The target was a PqqD family protein from Gammaproteobacteria.

Target sequence: MTYINQKRKEVRTIQIEQELMLHDPAVHKVYVLNPTAVCVWDLCDGKHTIEQMVAAVSTQFDNTAQADISEDVQQTLDWFSEYGLLEKKGS

Starting antibody Fv, with heavy (HC) and light (LC) chains each numbered sequentially: VH: QVQLVESGGGLVKPGGSLRLSCVSSGFDFDKDDMSWVRQAPGGGLEWVANIDNKGAIKYYVDSVKGRFTSSRDNTKNSLFLQLNSLRAEDTGIYYCTRNSGDLANWGQGTLVTVSS VL: DVVLTQSPLSLPVILGQPASISCRSSQSVLEDDSNGYLNWFQQRPGQSPRRLIYKVTEKDSGVPERFSGSGSGTDFTLEISRVEAEDVGIYYCMQSLRKHPTFGQGTKVEIK

Predicted structure:
């Protein structure tokens, strides 16, 4: 299955300080996102490109090592996909 | 050779706290997701927590949600699990596991006993 | 949650004879046309679990040739072609679809 970068609507969220808790009721699992992953998650609306996500992370975390940001964003999206947190392409 | 060594288990009363540690060697710790798996006294295995290789996404089973927190320090090849508000049903052996493709390597475990 | 049911739960065996352990899942553990996400672990007395087989049929490094995995969909089998004394212990199946692993209840293998 190929995933699109759009949050599944069933996933519930709770803000806990600087982290975001995601609850997927379909599998009864809870995930906790660090601030960088929250930034990526918030942009998973089916409308933002990966380049736009990298730019947002770079802006929000302005003294972060730049060499890792693009890799971090892609890995974060890969994890969202692997955990089934994103919408699948229409199939 | 891959080594995972857990520590920090012990006897605590219900409501107490423990901090588990796992020190690793023999692989690139910062390239792999890590998991905690516990084994109940009757032998049952339960995957409890996962943390990705950068610490960006942490996963927990519902039964420990809000009580357990995993973290990692990649500069020290170390994985941690903070256990708060412990309950009798949390009793078991806690294993540090390397999740390089579905729990490929396991430590020897550290015993957590929650008893009045 | 995906429930894995092992049978038998207790398996007395005779040295040199074959042994077979079944694992049935409540849902398919296949994703599209990929390999199944079904794994087998061995826990010898006093030791931690050790992975034997992943993706239904793939043996880990150092696993003896006498172990084999098979199955598809919801029904899976671990076979030991000729049981040796060192094979005593508890065997667990585990599914890891979408990285949400669940375990079977275990099968205790012991020599008659």
């Amino acid at each position: 299955m190929t995933y699109i970068n759009q949050k599944r609507k069933e996933v519930r969220t709770i803000q806990i300080e600087q982290e975001l808790m995601l609850h997927d009721p379909a599998v009864h699992k809870v995930y906790v996102l660090n601030p960088t992953a929250v930034c990526v998650w918030d942009l998973c609306d089916g409308k933002h490109t990966i380049e736009q996500m990298v730019a947002a992370v770079s802006t929000q975390f302005d003294n972060t090592a730049q060499a890792d940001i693009s890799e971090d964003v892609q890995q974060t999206l890969d994890w969202f996909s692997e955990y089934g947190l994103l919408e699948k392409k229409g199939s | 050779q891959v080594q995972l060594v857990e520590s920090g288990g012990g006897l605590v009363k219900p409501g107490g706290s423990l901090r588990l540690s796992c020190v690793s060697s023999g692989f690139d710790f910062d390239k792999d997701d890590m998991s905690w798996v516990r084994q109940a006294p009757g032998g049952g295995l339960e995957w409890v927590a996962n943390i990705d290789n950068k610490g960006a996404i942490k996963y927990y089973v519902d039964s420990v949600k809000g009580r357990f927190t995993s973290s990692r320090d990649n500069t020290k090849n170390s994985l941690f699990l903070q256990l708060n508000s412990l309950r009798a049903e949390d009793t078991g052996i806690y294993y540090c596991t390397r999740n390089s493709g579905d729990l490929a390597n396991w430590g020897q475990g550290t015993l957590v006993t929650v008893s009045s | 949650d995906v429930v894995l049911t092992q049978s038998p739960l207790s398996l007395p065996v005779i040295l040199g004879q074959p042994a077979s352990i079944s694992c049935r899942s409540s849902q398919s553990v296949l994703e599209d046309d990929s390999n199944g996400y079904l794994n087998w672990f061995q826990q010898r007395p006093g030791q931690s679990p050790r992975r034997l087989i992943y993706k239904v049929t793939e043996k880990d490094s150092g696993v003896p040739e006498r172990f084999s995995g098979s199955g598809s969909g919801t029904d899976f089998t671990l076979e030991i072609s000729r049981v040796e004394a060192e094979d005593v212990g508890i065997y667990y199946c585990m599914q890891s679809l979408r990285k949400h692993p669940t375990f079977g209840q275990g099968t205790k293998v012991e020599i008659k």

The structures and binding outcomes here are all computed predictions, with no measurements behind them.

## Round 1: LC P101Y

LC P101Y replaced a CDR-L3 proline that had no consistent contact with the target. Given this change, the binder was predicted to bind better, and it became the working design. The tyrosine made no consistent contact either, so the interface did not explain the gain.

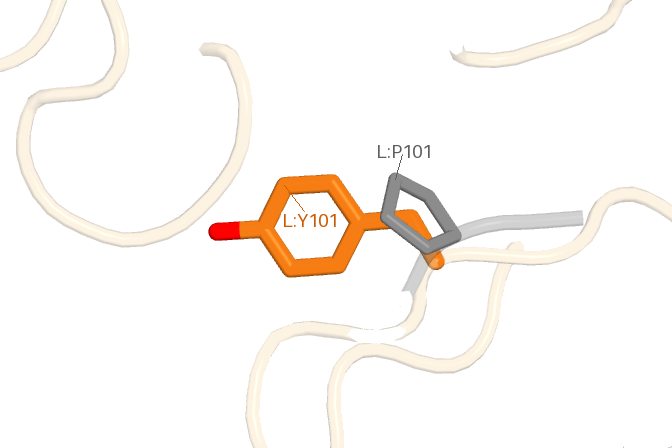
LC P101Y, with the old side chain gray and the new one orange; target residues, blue in other close-ups, are too distant to appear. Only one of the repeated predictions is pictured each time, with dashes for its possible hydrogen bonds; the discussion ignores those that don't recur across predictions.

## Round 2: HC I57M

HC I57M altered a CDR-H2 residue nestled against target Y31, L33, W79, F80 and Y83. For this change, the model expected binding to fall, so isoleucine stayed. Methionine lost W79, and HC Y59 came away from target Y83. This hydrophobic patch probably suited a compact, branched side chain better than a flexible one.

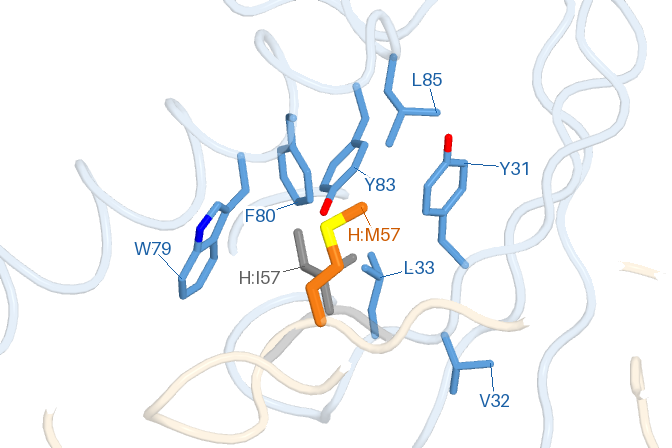
HC I57M among target Y31, L33, W79, F80 and Y83.

## Round 3: HC K58D

HC K58D reversed the charge of a CDR-H2 residue whose backbone hydrogen-bonded to that of target V32. What it did to predicted binding was weaken it greatly, and it was dropped. The variant could not be placed reliably, but repulsion from nearby target E19 was a plausible cause.

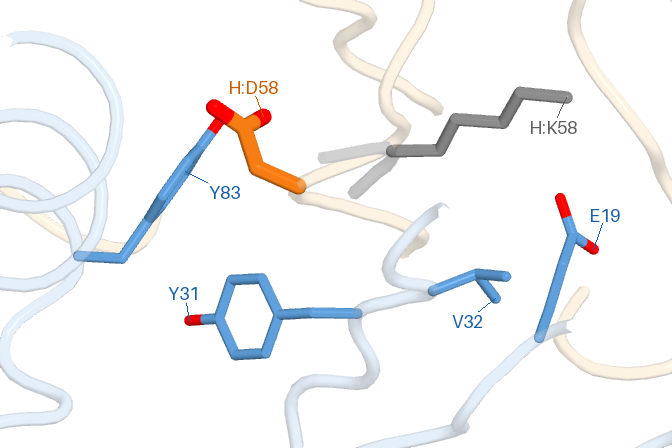
HC K58D superimposed on the earlier pose, near target E19 and V32.

## Round 4: HC N50T

HC N50T replaced the CDR-H2 asparagine that hydrogen-bonded to target Y83. With threonine there, the binder was predicted to bind worse, so asparagine remained. Threonine only grazed Y83, perhaps being too short to make the bond. Neighbouring contacts shifted too, and HC Y59 lost its hydrogen bond to target K29.

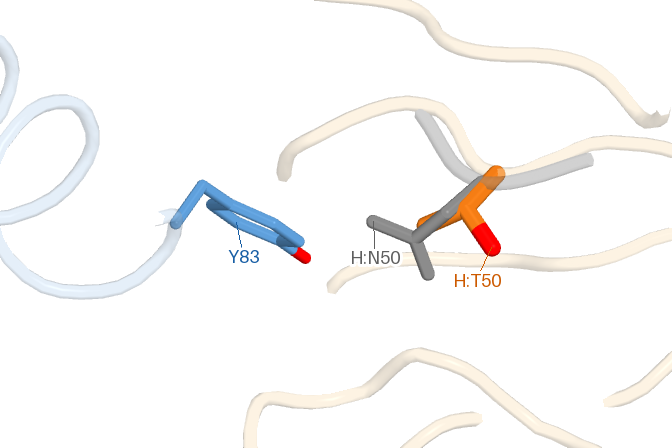
HC N50T beside target Y83.

## Round 5: HC A56E and K58F

HC A56E and HC K58F came together. The alanine had rested on target W79 and paired its backbone with N34, while the lysine paired with target V32. For the two changes, the model expected binding to fall sharply, and neither was kept. No dependable pose emerged. An acid near target W79 or the loss of positive charge near E19 could have hurt, but the effects were not separable.

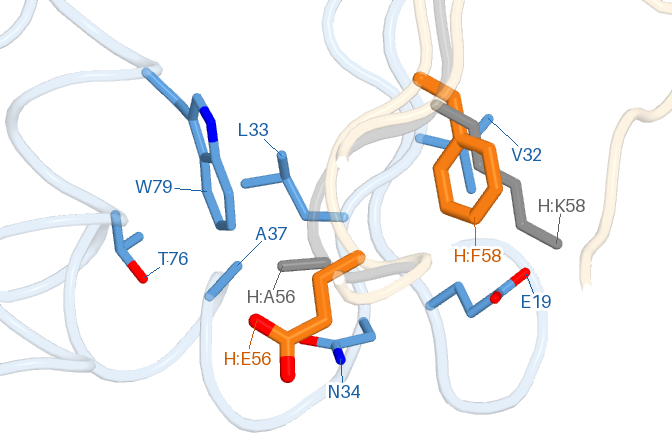
HC A56E and K58F overlaid on the earlier pose, with target E19, V32, N34 and W79.

## Round 6: HC N50D and LC R98K

HC N50D put a charge on the hydrogen-bond partner of target Y83, and LC R98K replaced a CDR-L3 arginine that brushed target M1, Y3, E82 and Y83. Their joint effect was to weaken predicted binding, and both were discarded. The pose was too uncertain to read contacts from. An acid may have been costly beside the aromatic patch, though neither change was tested alone.

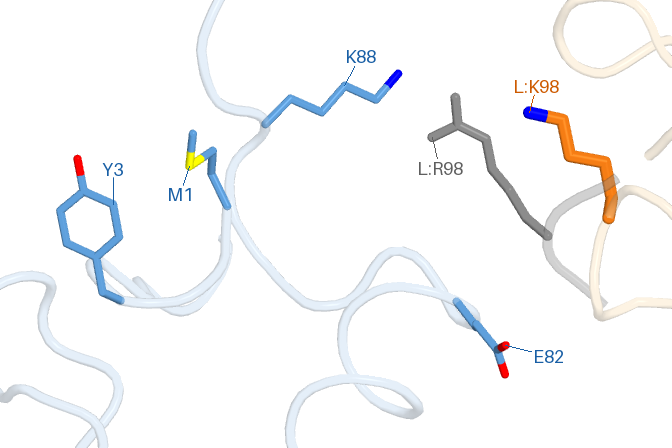
LC R98K with target M1, Y3, E82 and K88.

## Round 7: HC D33F

HC D33F replaced a CDR-H1 aspartate that only skimmed target W79. Given phenylalanine, the binder was predicted to bind far worse, so aspartate stayed. There was no reliable pose to explain this. The ring might have crowded the interface or disturbed the antibody's own loops.

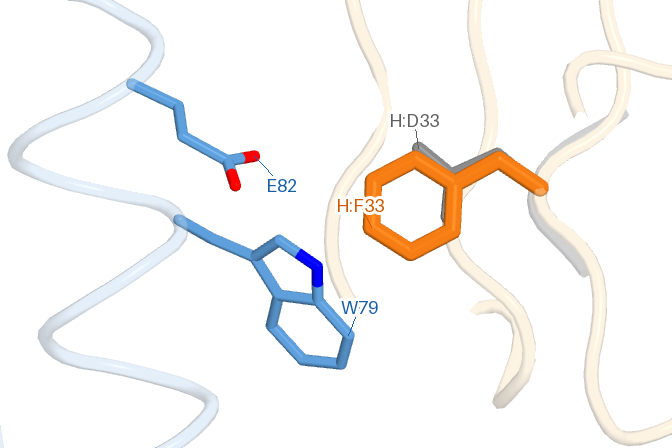
HC D33F placed on the earlier pose, near target W79 and E82.

## Round 8: HC K58R

HC K58R exchanged one basic residue for another, where lysine had offered only its backbone bond to target V32. For this change, the model expected binding to rise substantially, and it entered the working design. Arginine kept the backbone bond, lay against V32 and formed a salt bridge with target E19. Its longer reach and broad guanidinium group probably engaged an acid that lysine had missed, which also fitted the poor result with aspartate.

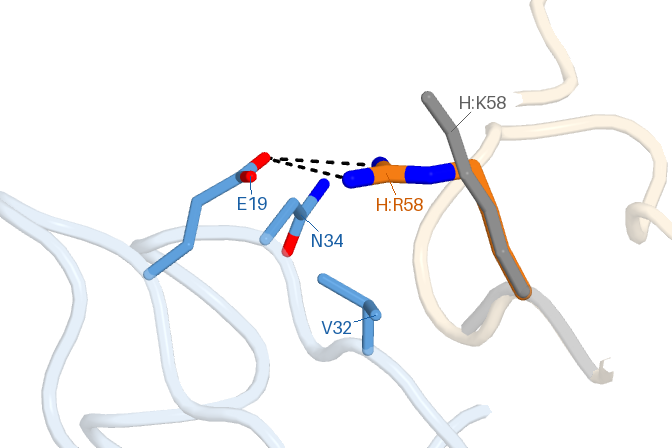
HC K58R with target E19, V32 and N34.

## Round 9: LC R98N and H100N

LC R98N and LC H100N both altered CDR-L3. The arginine now sat near the like charge of target K88, while the histidine touched target K29 and Y83 and hydrogen-bonded to Y31. What the pair did to predicted binding was strengthen it, and both were carried forward.

LC N98 only grazed the target, and LC N100 hydrogen-bonded to target K29. In the framework, HC W47, Y60 and D62 gained contacts with target K29, V30 and H23, respectively. Relief of repulsion and this broader footprint may both have helped. HC N50 lost its bond to target Y83, so that bond appeared dispensable in this setting.

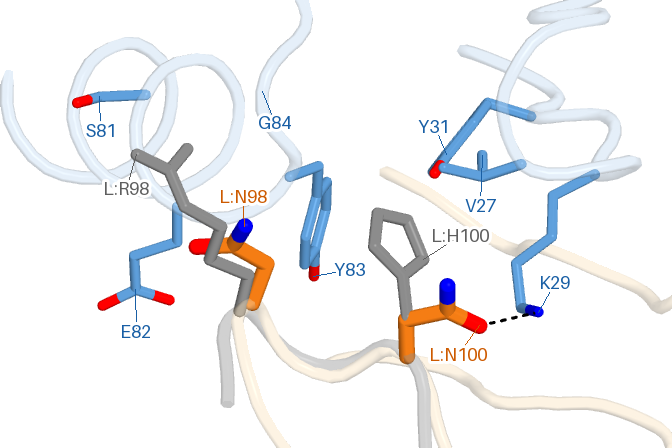
LC R98N and H100N with target K29, Y31, E82 and Y83.

## Round 10: HC D28S, G55S, A56S and Y59T

This round combined HC D28S, G55S, A56S and Y59T. HC D28 had no lasting target contact, HC G55 brushed target N34, HC A56 paired with the N34 backbone, and HC Y59 lay against target K29, Y31 and Y83. With all four changes, the binder was predicted to bind better, and they joined the working design.

HC S56 kept the backbone bond and restored a contact with target W79 that had lapsed in the previous round. HC T59 held target K29 and Y31 but released Y83, and the other two serines added no contacts. The W79 contact was a possible source of the gain, but no single change could be credited.

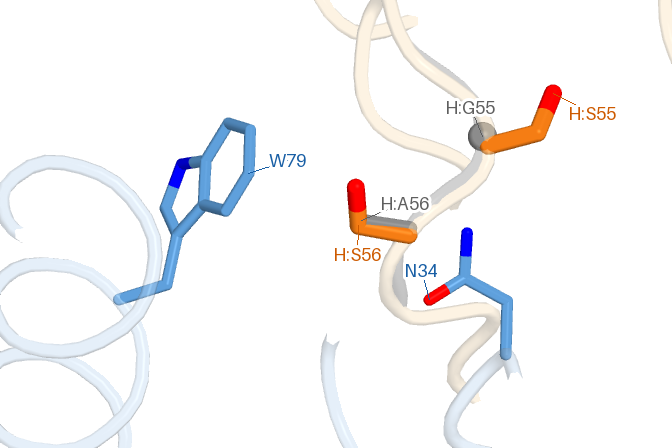
HC G55S and A56S beside target N34 and W79.

## Round 11: HC N50W and I57Y

HC N50W and HC I57Y introduced two large aromatics. The asparagine was by now only just touching target Y83, whereas the isoleucine still met all five residues of the hydrophobic patch. For this pair, the model expected binding to fall steeply, and it was set aside. No trustworthy pose was found. The rings probably needed more room than the patch allowed, though either could have been responsible.

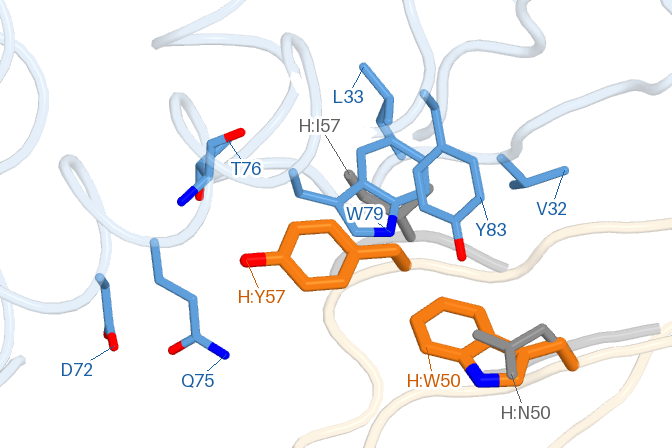
HC N50W and I57Y with target L33, T76, W79 and Y83.

## Round 12: HC D52E and S56L

HC D52E and HC S56L lengthened two CDR-H2 residues that rested on target W79, the serine also pairing with the N34 backbone. Their net effect was to leave predicted binding about as it was, so the working design stood. HC E52 kept target W79 and hydrogen-bonded to Q75. HC L56 kept its backbone bond but traded target W79 for T36 and D72. Further contacts appeared, including a salt bridge from HC K54 to target E71, yet they brought no clear computed benefit.

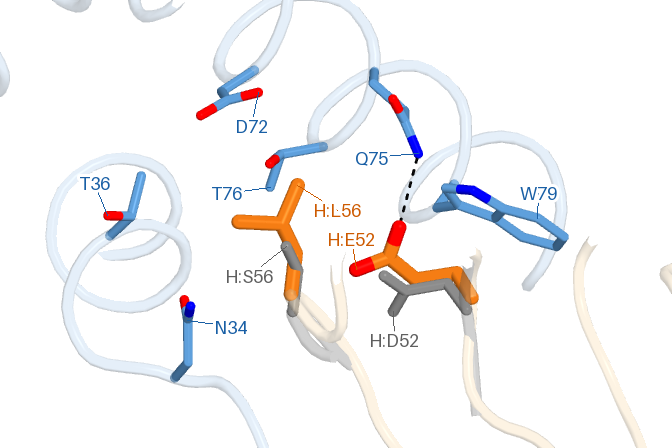
HC D52E and S56L with target N34, T36, D72, Q75 and W79.

## Round 13: HC S56D

HC S56D put an acid in place of the serine lying against target N34 and W79. Given this change, the binder was expected to bind worse, and serine was retained. Aspartate kept the backbone bond and added a hydrogen bond to N34, but it lost W79 and sat close to target D72. HC I57 also slipped off target Y83. Repulsion and lost packing probably outweighed the extra bond, consistent with the earlier pair that put glutamate here.

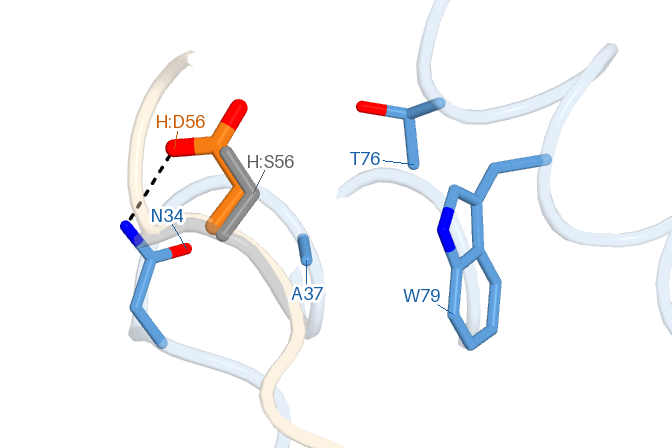
HC S56D with target N34, A37, T76 and W79.

## Round 14: HC S55L and LC N100W

HC S55L enlarged a residue that grazed target N34, and LC N100W replaced one that touched target V27 and K29 and hydrogen-bonded to the latter. For these changes, the model expected binding to fall, and neither was adopted. HC L55 gained a backbone-mediated hydrogen bond with target N34, while LC W100 kept the packing but lost its hydrogen bond. That loss may have mattered, although the leucine could not be excluded.

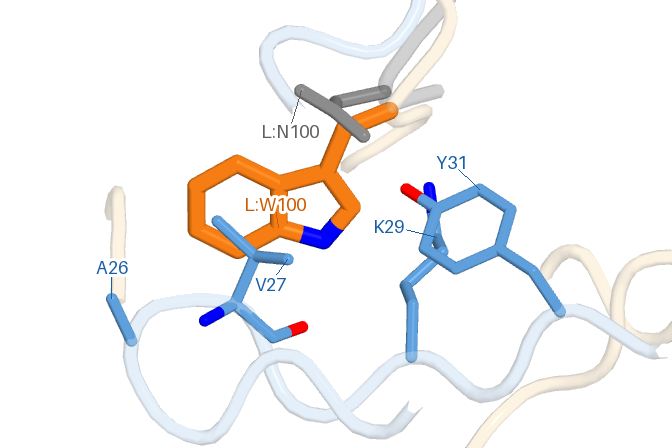
LC N100W with target A26, V27, K29 and Y31.

## Round 15: LC N100Y

LC N100Y changed only that asparagine, with its packing on target V27 and K29 and its bond to K29. What it did to predicted binding was leave it much the same, so asparagine stayed. Tyrosine kept the packing and hydrogen-bonded instead to the backbone of target H28. Elsewhere, HC T59 and D62 gained contacts while HC R58 lost its packing on target V32. The site seemed able to take a ring, perhaps because one polar contact replaced another.

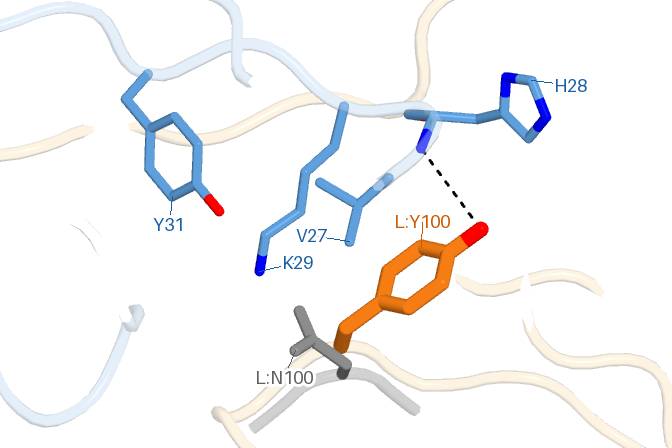
LC N100Y with target V27, H28, K29 and Y31.

## Round 16: HC R58Q

HC R58Q neutralized the residue that bridged to target E19 and both packed and paired with V32. With glutamine there, the binder was predicted to bind worse, and arginine was kept. Only the backbone bond survived at this position, supporting the inference that arginine's advantage came from its salt bridge and packing.

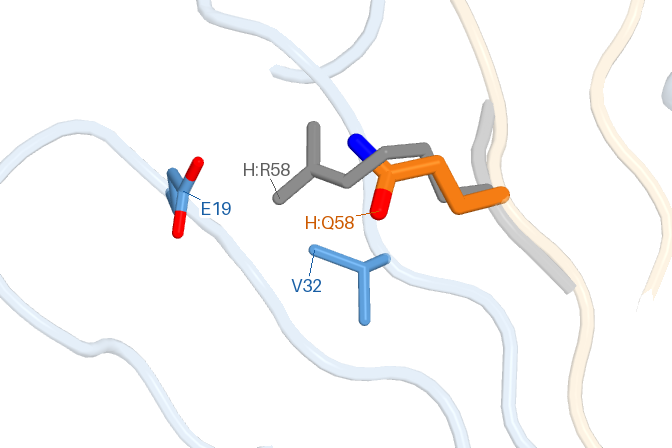
HC R58Q with target E19 and V32.

## What the predictions favored

The best design was the one from round 10, carrying HC D28S, G55S, A56S, K58R and Y59T with LC R98N, H100N and P101Y. It was predicted to bind far better than the start, through a confidently modelled interface.

Final design: VH: QVQLVESGGGLVKPGGSLRLSCVSSGFSFDKDDMSWVRQAPGGGLEWVANIDNKSSIRTYVDSVKGRFTSSRDNTKNSLFLQLNSLRAEDTGIYYCTRNSGDLANWGQGTLVTVSS VL: DVVLTQSPLSLPVILGQPASISCRSSQSVLEDDSNGYLNWFQQRPGQSPRRLIYKVTEKDSGVPERFSGSGSGTDFTLEISRVEAEDVGIYYCMQSLNKNYTFGQGTKVEIK

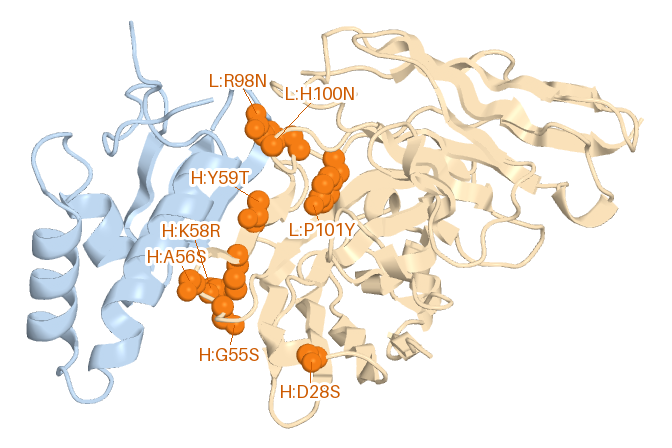
The final complex, with the target pale blue, the binder pale orange and side chains that differ from the start as orange spheres.

CDR-H2 and the adjoining framework carried the interface, with HC S56, R58, Y60 and D62 bonding backbone to backbone with target N34, V32, V30 and H28. Along that stretch, the predictions most clearly favored arginine at HC 58 to reach target E19, and isoleucine at HC 57 to fit the patch of target Y31, L33, W79, F80 and Y83. HC 56 did best uncharged, while HC D52 rested on target W79 and HC K54 bridged to target D72.

On the light chain, the predictions favored tyrosine over proline at LC 101, despite its lack of steady target contact. More tentatively, they favored a neutral residue at LC 98 and a side chain at LC 100 that hydrogen-bonded around target H28 and K29.

They argued against acids at HC 56 or 58, close to the target's own acids, and against threonine at HC 50, methionine at HC 57 and phenylalanine at HC 33. Large aromatics at HC 50 and 57 were also disfavored, at least together.